# Mutations in a minibinder for a Blautia YozE SAM-like domain

The target was a YozE SAM-like domain-containing protein from Blautia.

Target sequence: MPDYESYGIMVKEYSENQIAVIGEWIRKNIRPGRLISEYDSCALKQLLEIDTGICLTNDTVKEAMLLAGFRPECSRDENWRFRILLVREINENPNPFFNWLMGAEYADGTPEGDFISDVSHDFRFPVFADHGIIRGYLENEDAYEETLDAFERLWAEYEK

Starting binder sequence: SPEEQQARANEGNKELLLSMAEAIVDSSGLSDEELEQLKADFRAFVKQNPQLAETAAEYEPYLQ

This is the structural model for those sequences.
Amino acid sequence: MPDYESYGIMVKEYSENQIAVIGEWIRKNIRPGRLISEYDSCALKQLLEIDTGICLTNDTVKEAMLLAGFRPECSRDENWRFRILLVREINENPNPFFNWLMGAEYADGTPEGDFISDVSHDFRFPVFADHGIIRGYLENEDAYEETLDAFERLWAEYEK
Amino acid sequence: SPEEQQARANEGNKELLLSMAEAIVDSSGLSDEELEQLKADFRAFVKQNPQLAETAAEYEPYLQ
């Protein structure tokens, strides 16, 4: 049984079975990630409701996420954002950019070849993310313009 | 060729896994929260790349 009595919401509003289903959904579908997900607490609520049929509030989802070990970027926000990846994102793109990139052939010493080498040694790289998330990651890491340009050229090749 | 592309991808994926493992083993620059997040990332990556399971097994004691 989850130890969340200090929060008080779920034990008052849901059966033990419903609480277990909510927790299991989070454990199965949500992974830690390096970037802020597009799915805030309101969007996570909607996904959970669709998948499980359990009607939730935003506050209930926040409590469930805390109990599963996920912390928000800013707990003062009305809708919480998290550094997470959803398994749904992975399943919806079976050949994400990173998988394509690791197989691409570019000469050592070119900007593209250097980018691939750097990424393969970057344990923080968002390996299952789409263009905007990866671009944001590179900008947050203060990547040089040459690196960003190489990324855009590689992304263009990936999309061909 | 598709075979060369897959072999290259396997090598790159292995390099990334080992980079994650090195950061888990020598985690002095990581907060407790970052370390637990990295361990979860490691497990998720192995799940997506089952060919790496044998390599990953060496690091199981550090994932606890």

All structures and binding effects described here were predicted by computation, and none was measured.

## A9Y and L16K

The starting design, which the model could not place reliably on the target, served as the reference. The first variant put A9Y and L16K into binder helix 1, replacing residues with no assignable contacts. It ranked worse. Its placement was also uncertain, so no contact explained the loss.

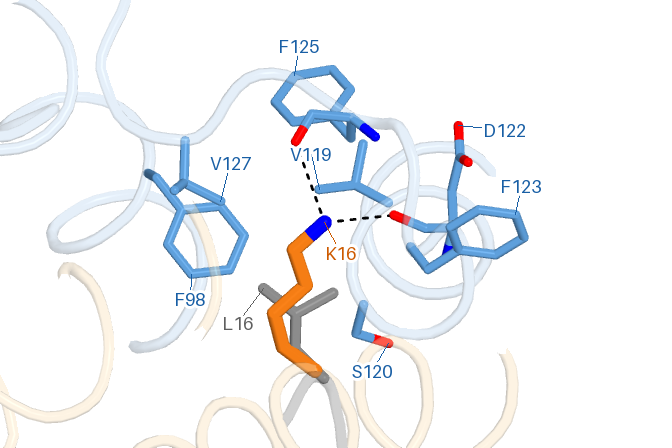
L16K near target F98, S120 and D122, with the reference overlaid on the variant's pose, the old side chain in gray, the new one in orange and target residues in blue. Only one of the repeated predictions is pictured each time, with dashes for its possible hydrogen bonds; the description keeps to bonds found in a majority of the models.

## S19F and Q48Y

S19F in helix 1 and Q48Y in helix 2 replaced two polar binder residues, neither with a known partner, with aromatic ones. Predicted affinity was lower. Aromatic rings can bury considerable surface, but these two produced no dependable binding mode.

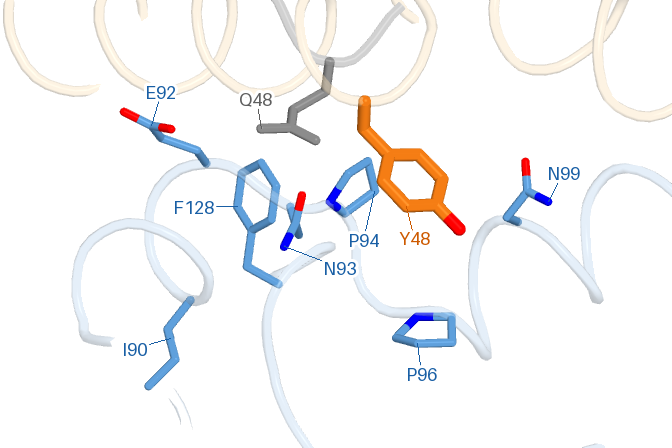
Binder mutation Q48Y with target P94, N99 and F128.

## E15R and L38Y

E15R reversed a charge on binder helix 1, and L38Y enlarged a side chain on helix 2. What the original residues touched was unknown. The pair was computed to be unfavorable, and the complex remained too uncertain to suggest why.

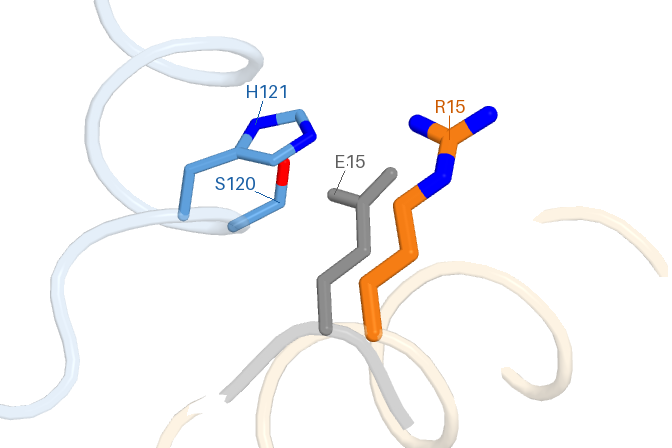
Binder mutation E15R beside target S120 and H121.

## R8A and A9V

R8A removed a long, positive side chain from binder helix 1, while A9V added a branched one next door. Neither position had defined contacts. By the model, this variant was less likely to bind. Valine suits helices less well than alanine and may have contributed, but there was no reliable interface to inspect.

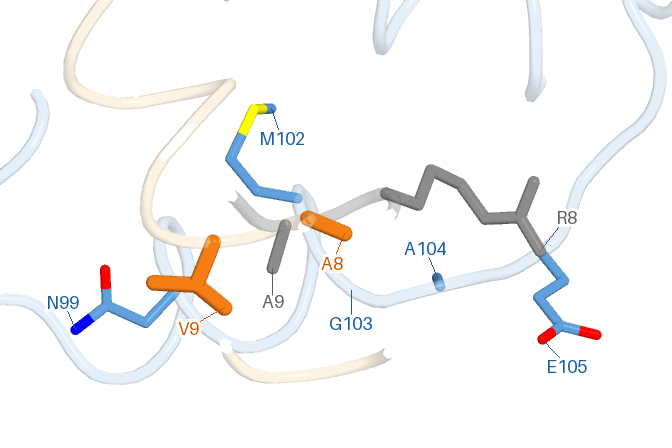
Binder mutations R8A and A9V with target M102, G103 and E105.

## E15L, L38Y and Q48L

E15L and Q48L made two polar binder positions hydrophobic and came with L38Y, all at sites without established partners. The result was a predicted loss. The added nonpolar surface did not settle the binder on any particular patch.

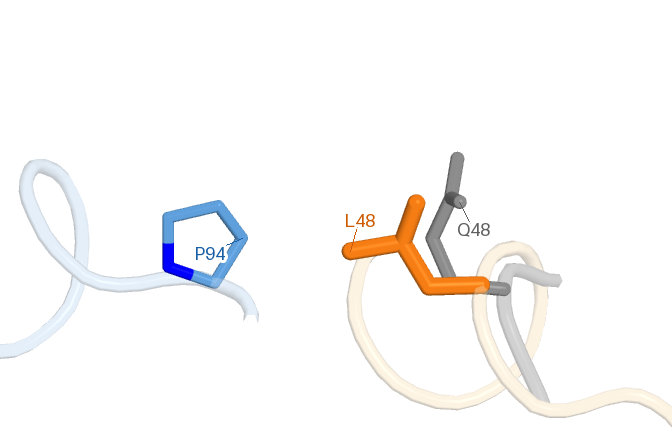
Q48L near target P94, with the reference superimposed on the variant's pose.

## Q5S, S19E and Q37E

Q5S shortened a side chain near the binder's N terminus, and S19E and Q37E added a negative charge each to helices 1 and 2. The old residues had no trustworthy contacts. The variant ranked worse, and its uncertain placement left the cause open.

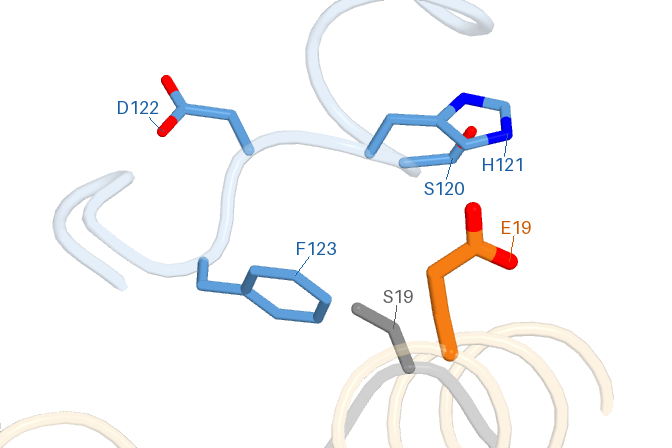
Binder mutation S19E alongside target S120, H121, D122 and F123.

## R8N and L16A

R8N and L16A shortened two side chains of binder helix 1 whose partners were undetermined. Predicted affinity fell below that of the reference. No credible arrangement of the two proteins emerged to account for the drop.

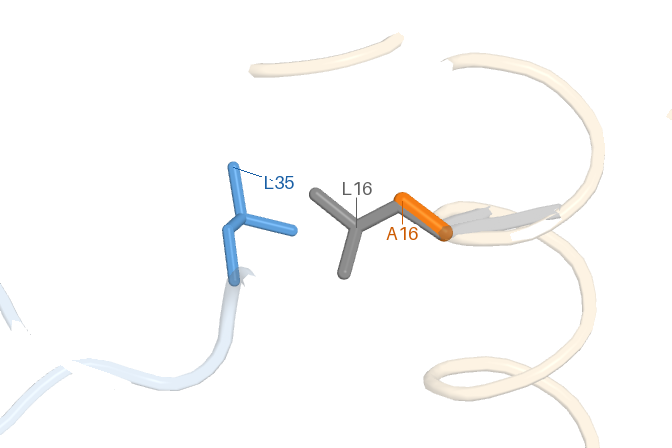
L16A near target L35, with the reference overlaid on the variant's pose.

## R8Q and L38F

R8Q neutralized a charge on binder helix 1, and L38F placed a ring on helix 2, again at positions with unresolved contacts. The combination was computed to be unfavorable, with no clear interface to interpret. The starting design remained the reference.

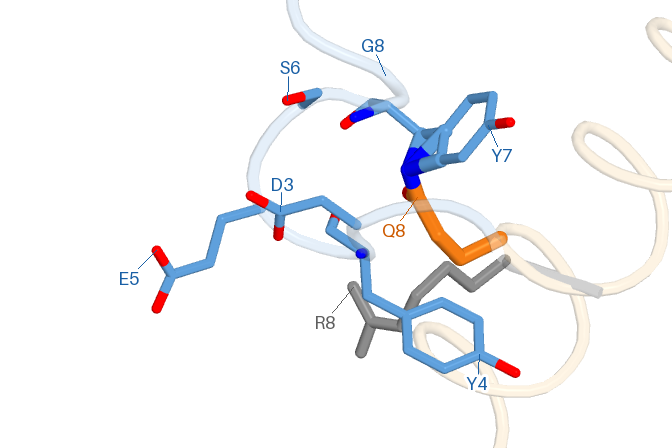
R8Q beside target residues D3 through G8, with the reference superimposed on the variant's pose.

## N13L and L16A

N13L and L16A changed two binder residues about a turn apart on helix 1, neither with a known partner. The variant ranked far better and became the reference.

The model now placed the binder in a defined position. Binder L13 lay against target F98, N99 and M102, and binder A16 also met F98. Leucine plausibly suited this largely hydrophobic patch better than a polar asparagine, while the small alanine may have let the helix come close. L16A had been part of a predicted loss alongside R8N, so it did not help in every setting. N13L was never tried alone, however, and the gain belonged to the pair.

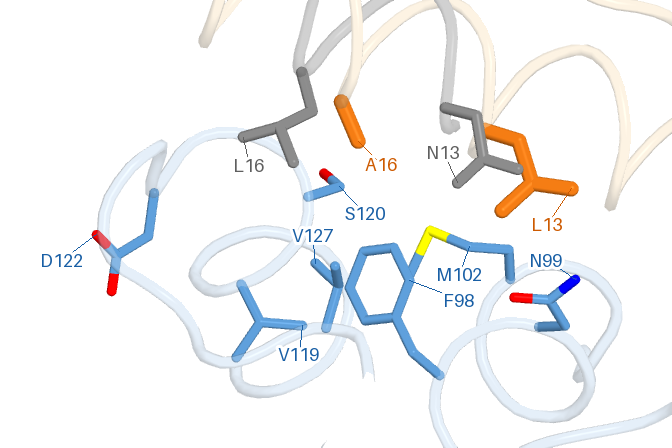
Binder mutations N13L and L16A with target F98, N99, M102 and S120.

## F45N and K47E

F45N and K47E both altered binder helix 2. In the reference, F45 rested against target F98, V127 and F128, whereas K47 made no lasting contact. Predicted affinity was much lower.

Binder N45 only grazed target F98 and V127, and binder A9 lost its contact with target M102. The new E47 formed a salt bridge with target R31. The likeliest reading was that removing a ring from a hydrophobic cluster cost more than an ion pair could repay, although the mutations were not separated.

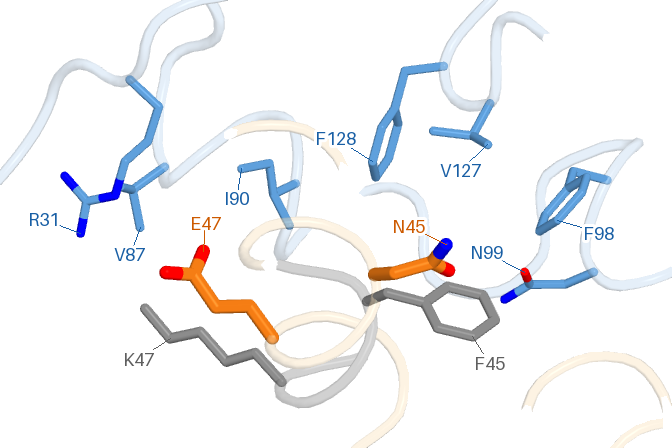
Binder mutations F45N and K47E with target R31, F98, V127 and F128.

## E34K, L38F and A40T

This variant carried E34K, L38F and A40T on helix 2. Binder E34 had formed a salt bridge with target R124, binder L38 had touched target F123, and A40 had no regular partner. The outcome was a large predicted loss.

The binder could no longer be placed reliably. Lysine would have brought a positive charge toward target R124, and phenylalanine may have crowded F123, but both explanations were inferences from the reference structure.

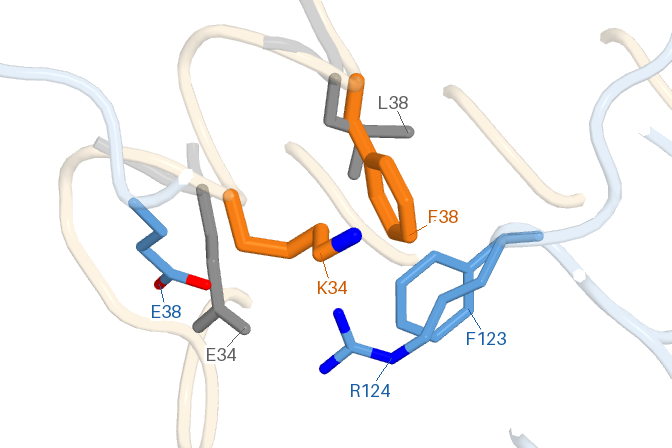
E34K and L38F near target F123 and R124, with the variant overlaid on the reference's pose.

## A9N and F45Y

A9N and F45Y added polar groups at two binder positions. A9 had sat against target M102, and F45 against target F98, V127 and F128. By the model, the variant was far less likely to bind.

Its binding mode became uncertain. An amide or hydroxyl is costly to bury without a hydrogen-bond partner, and both new residues needed more room, so either could have disturbed these nonpolar contacts.

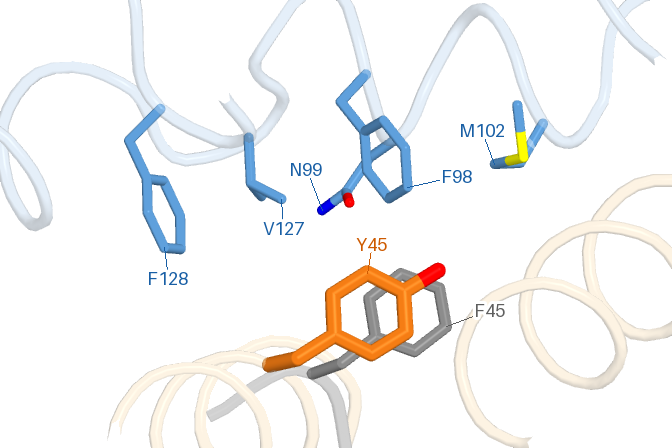
Binder mutation F45Y among target F98, M102, V127 and F128.

## S19E, Q37E and L63F

S19E, Q37E and L63F changed one residue in each binder helix. S19 had leaned on target H121 and hydrogen-bonded to its backbone, while Q37 and L63 had no persistent target contacts. The variant ranked far worse.

No dependable interface remained. Suspicion fell on S19E, because glutamate cannot donate a hydrogen bond as serine can and would add charge near target D122. The other two mutations could not be excluded.

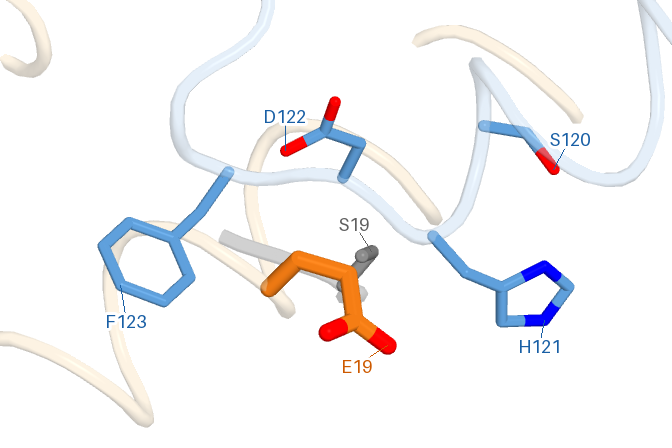
Binder mutation S19E with the target stretch from S120 to F123.

## Q5N, G12R and L30V

Q5N and G12R lay in binder helix 1, and L30V in the following loop. Q5 had brushed target G103, G12 had only light contact with target M102, and L30 had rested on target F123. Predicted affinity was higher, and this variant, which retained N13L and L16A, became the reference.

Binder R12 hydrogen-bonded to the backbone of target M102 and A104 and lay against M102 and I116. The binder also shifted, and its A16 gained a backbone-to-backbone hydrogen bond with target S120. N5 and V30 kept their predecessors' contacts. Arginine probably suited this site because its long stem could cover nonpolar side chains while its tip reached backbone carbonyls at the end of a target helix. That made G12R the most plausible contributor, though no variant isolated it.

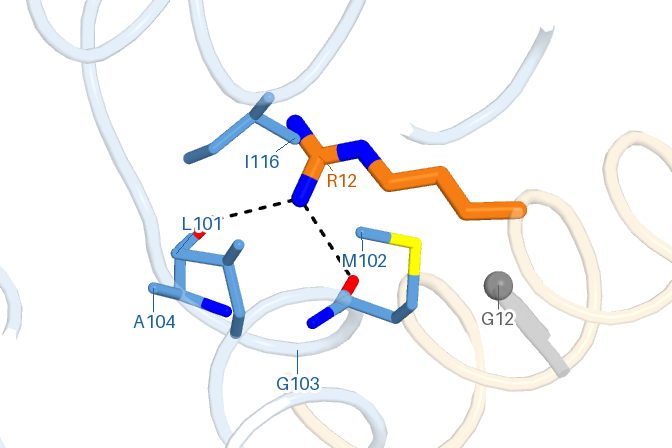
Binder mutation G12R with target M102, A104 and I116.

## A16Q and F45L

A16Q enlarged one binder side chain and F45L reduced another. A16 had touched target F98 and shared a backbone hydrogen bond with S120, while F45 had contacted target F98, V127 and F128. The pair was computed to be unfavorable.

Binder Q16 kept alanine's interactions, added side-chain contact with target S120 and hydrogen-bonded to the backbone of D122. Binder S19 gained a bond to the backbone of target F123. However, L45 merely skimmed target F98 and F128, and binder N49 lost its hydrogen bond to target N99. The new polar contacts apparently did not offset thinner packing at position 45, suggesting that size and shape mattered there as well as hydrophobicity.

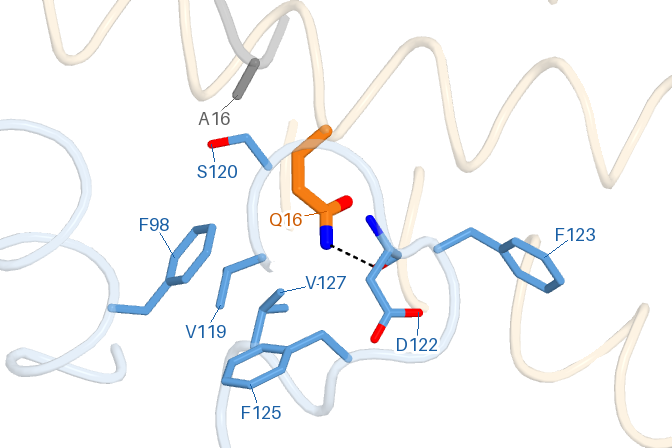
Binder mutation A16Q with target F98, S120 and D122.

## R8T, E33D and Q48S

R8T, E33D and Q48S shortened three binder side chains. R8 had hydrogen-bonded to the backbone of target G103 and lain against E105. Q48 had covered target P94 and F128, and E33 had no consistent partner. Predicted affinity was far lower.

T8 made only glancing contact with target M102, as did S48 with target P94. Elsewhere, binder S19 gained a hydrogen bond to the backbone of target F123, and binder E34 and Q37 met target R34 and P32, respectively. These additions seemingly could not replace the reach lost at positions 8 and 48.

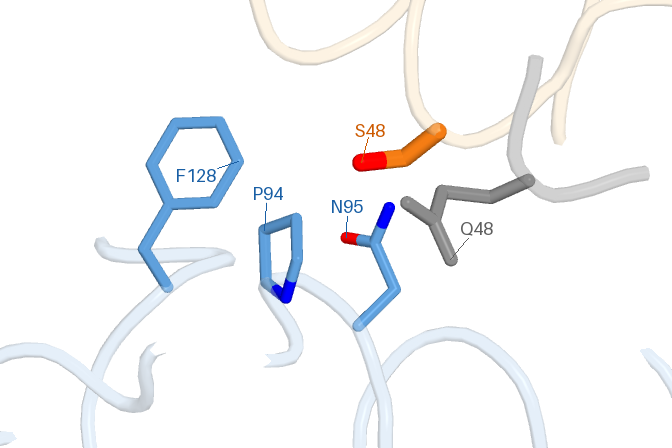
Binder mutation Q48S with target P94, N95 and F128.

## Q5N, G12R, N13L, L16A and L30V together

The best design overall carried these five mutations. It ranked far better than the starting design, and its interface was predicted with confidence.

Final binder sequence: SPEENQARANERLKEALLSMAEAIVDSSGVSDEELEQLKADFRAFVKQNPQLAETAAEYEPYLQ

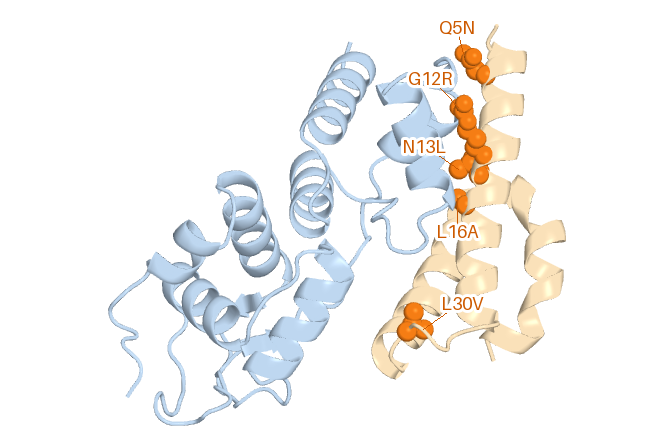
The whole final complex, with the target in pale blue, the binder in pale orange and the side chains that differ from the start as orange spheres.

## What the predictions favored

The predictions favored hydrophobic coverage of target F98, M102, V127 and F128, supplied by leucine at binder position 13 and phenylalanine at 45, with small alanines at 9, 16 and 44. Target F123 formed a second nonpolar focus, contacted by binder M20, A23, V30 and L38. Positions 20, 23 and 44 were never varied, and all mutations came in groups, so the preferences of single positions remained inferences.

Around these patches, the model favored polar side chains that reached the target's backbone: binder R8 to G103, R12 to M102 and A104, and S19 to H121. Binder E34 paired with target R124, binder Q48 was long enough to cover target P94 and F128, and binder N49 hydrogen-bonded to target N99.

The changes to avoid, judging by the predicted losses, were a smaller or more polar residue at binder position 45, asparagine at 9, glutamate at 19, a positive charge at 34, aromatic bulk at 38, and short side chains at 8 and 48. New salt bridges or hydrogen bonds did not rescue any variant that thinned the packing around target F98 and F128.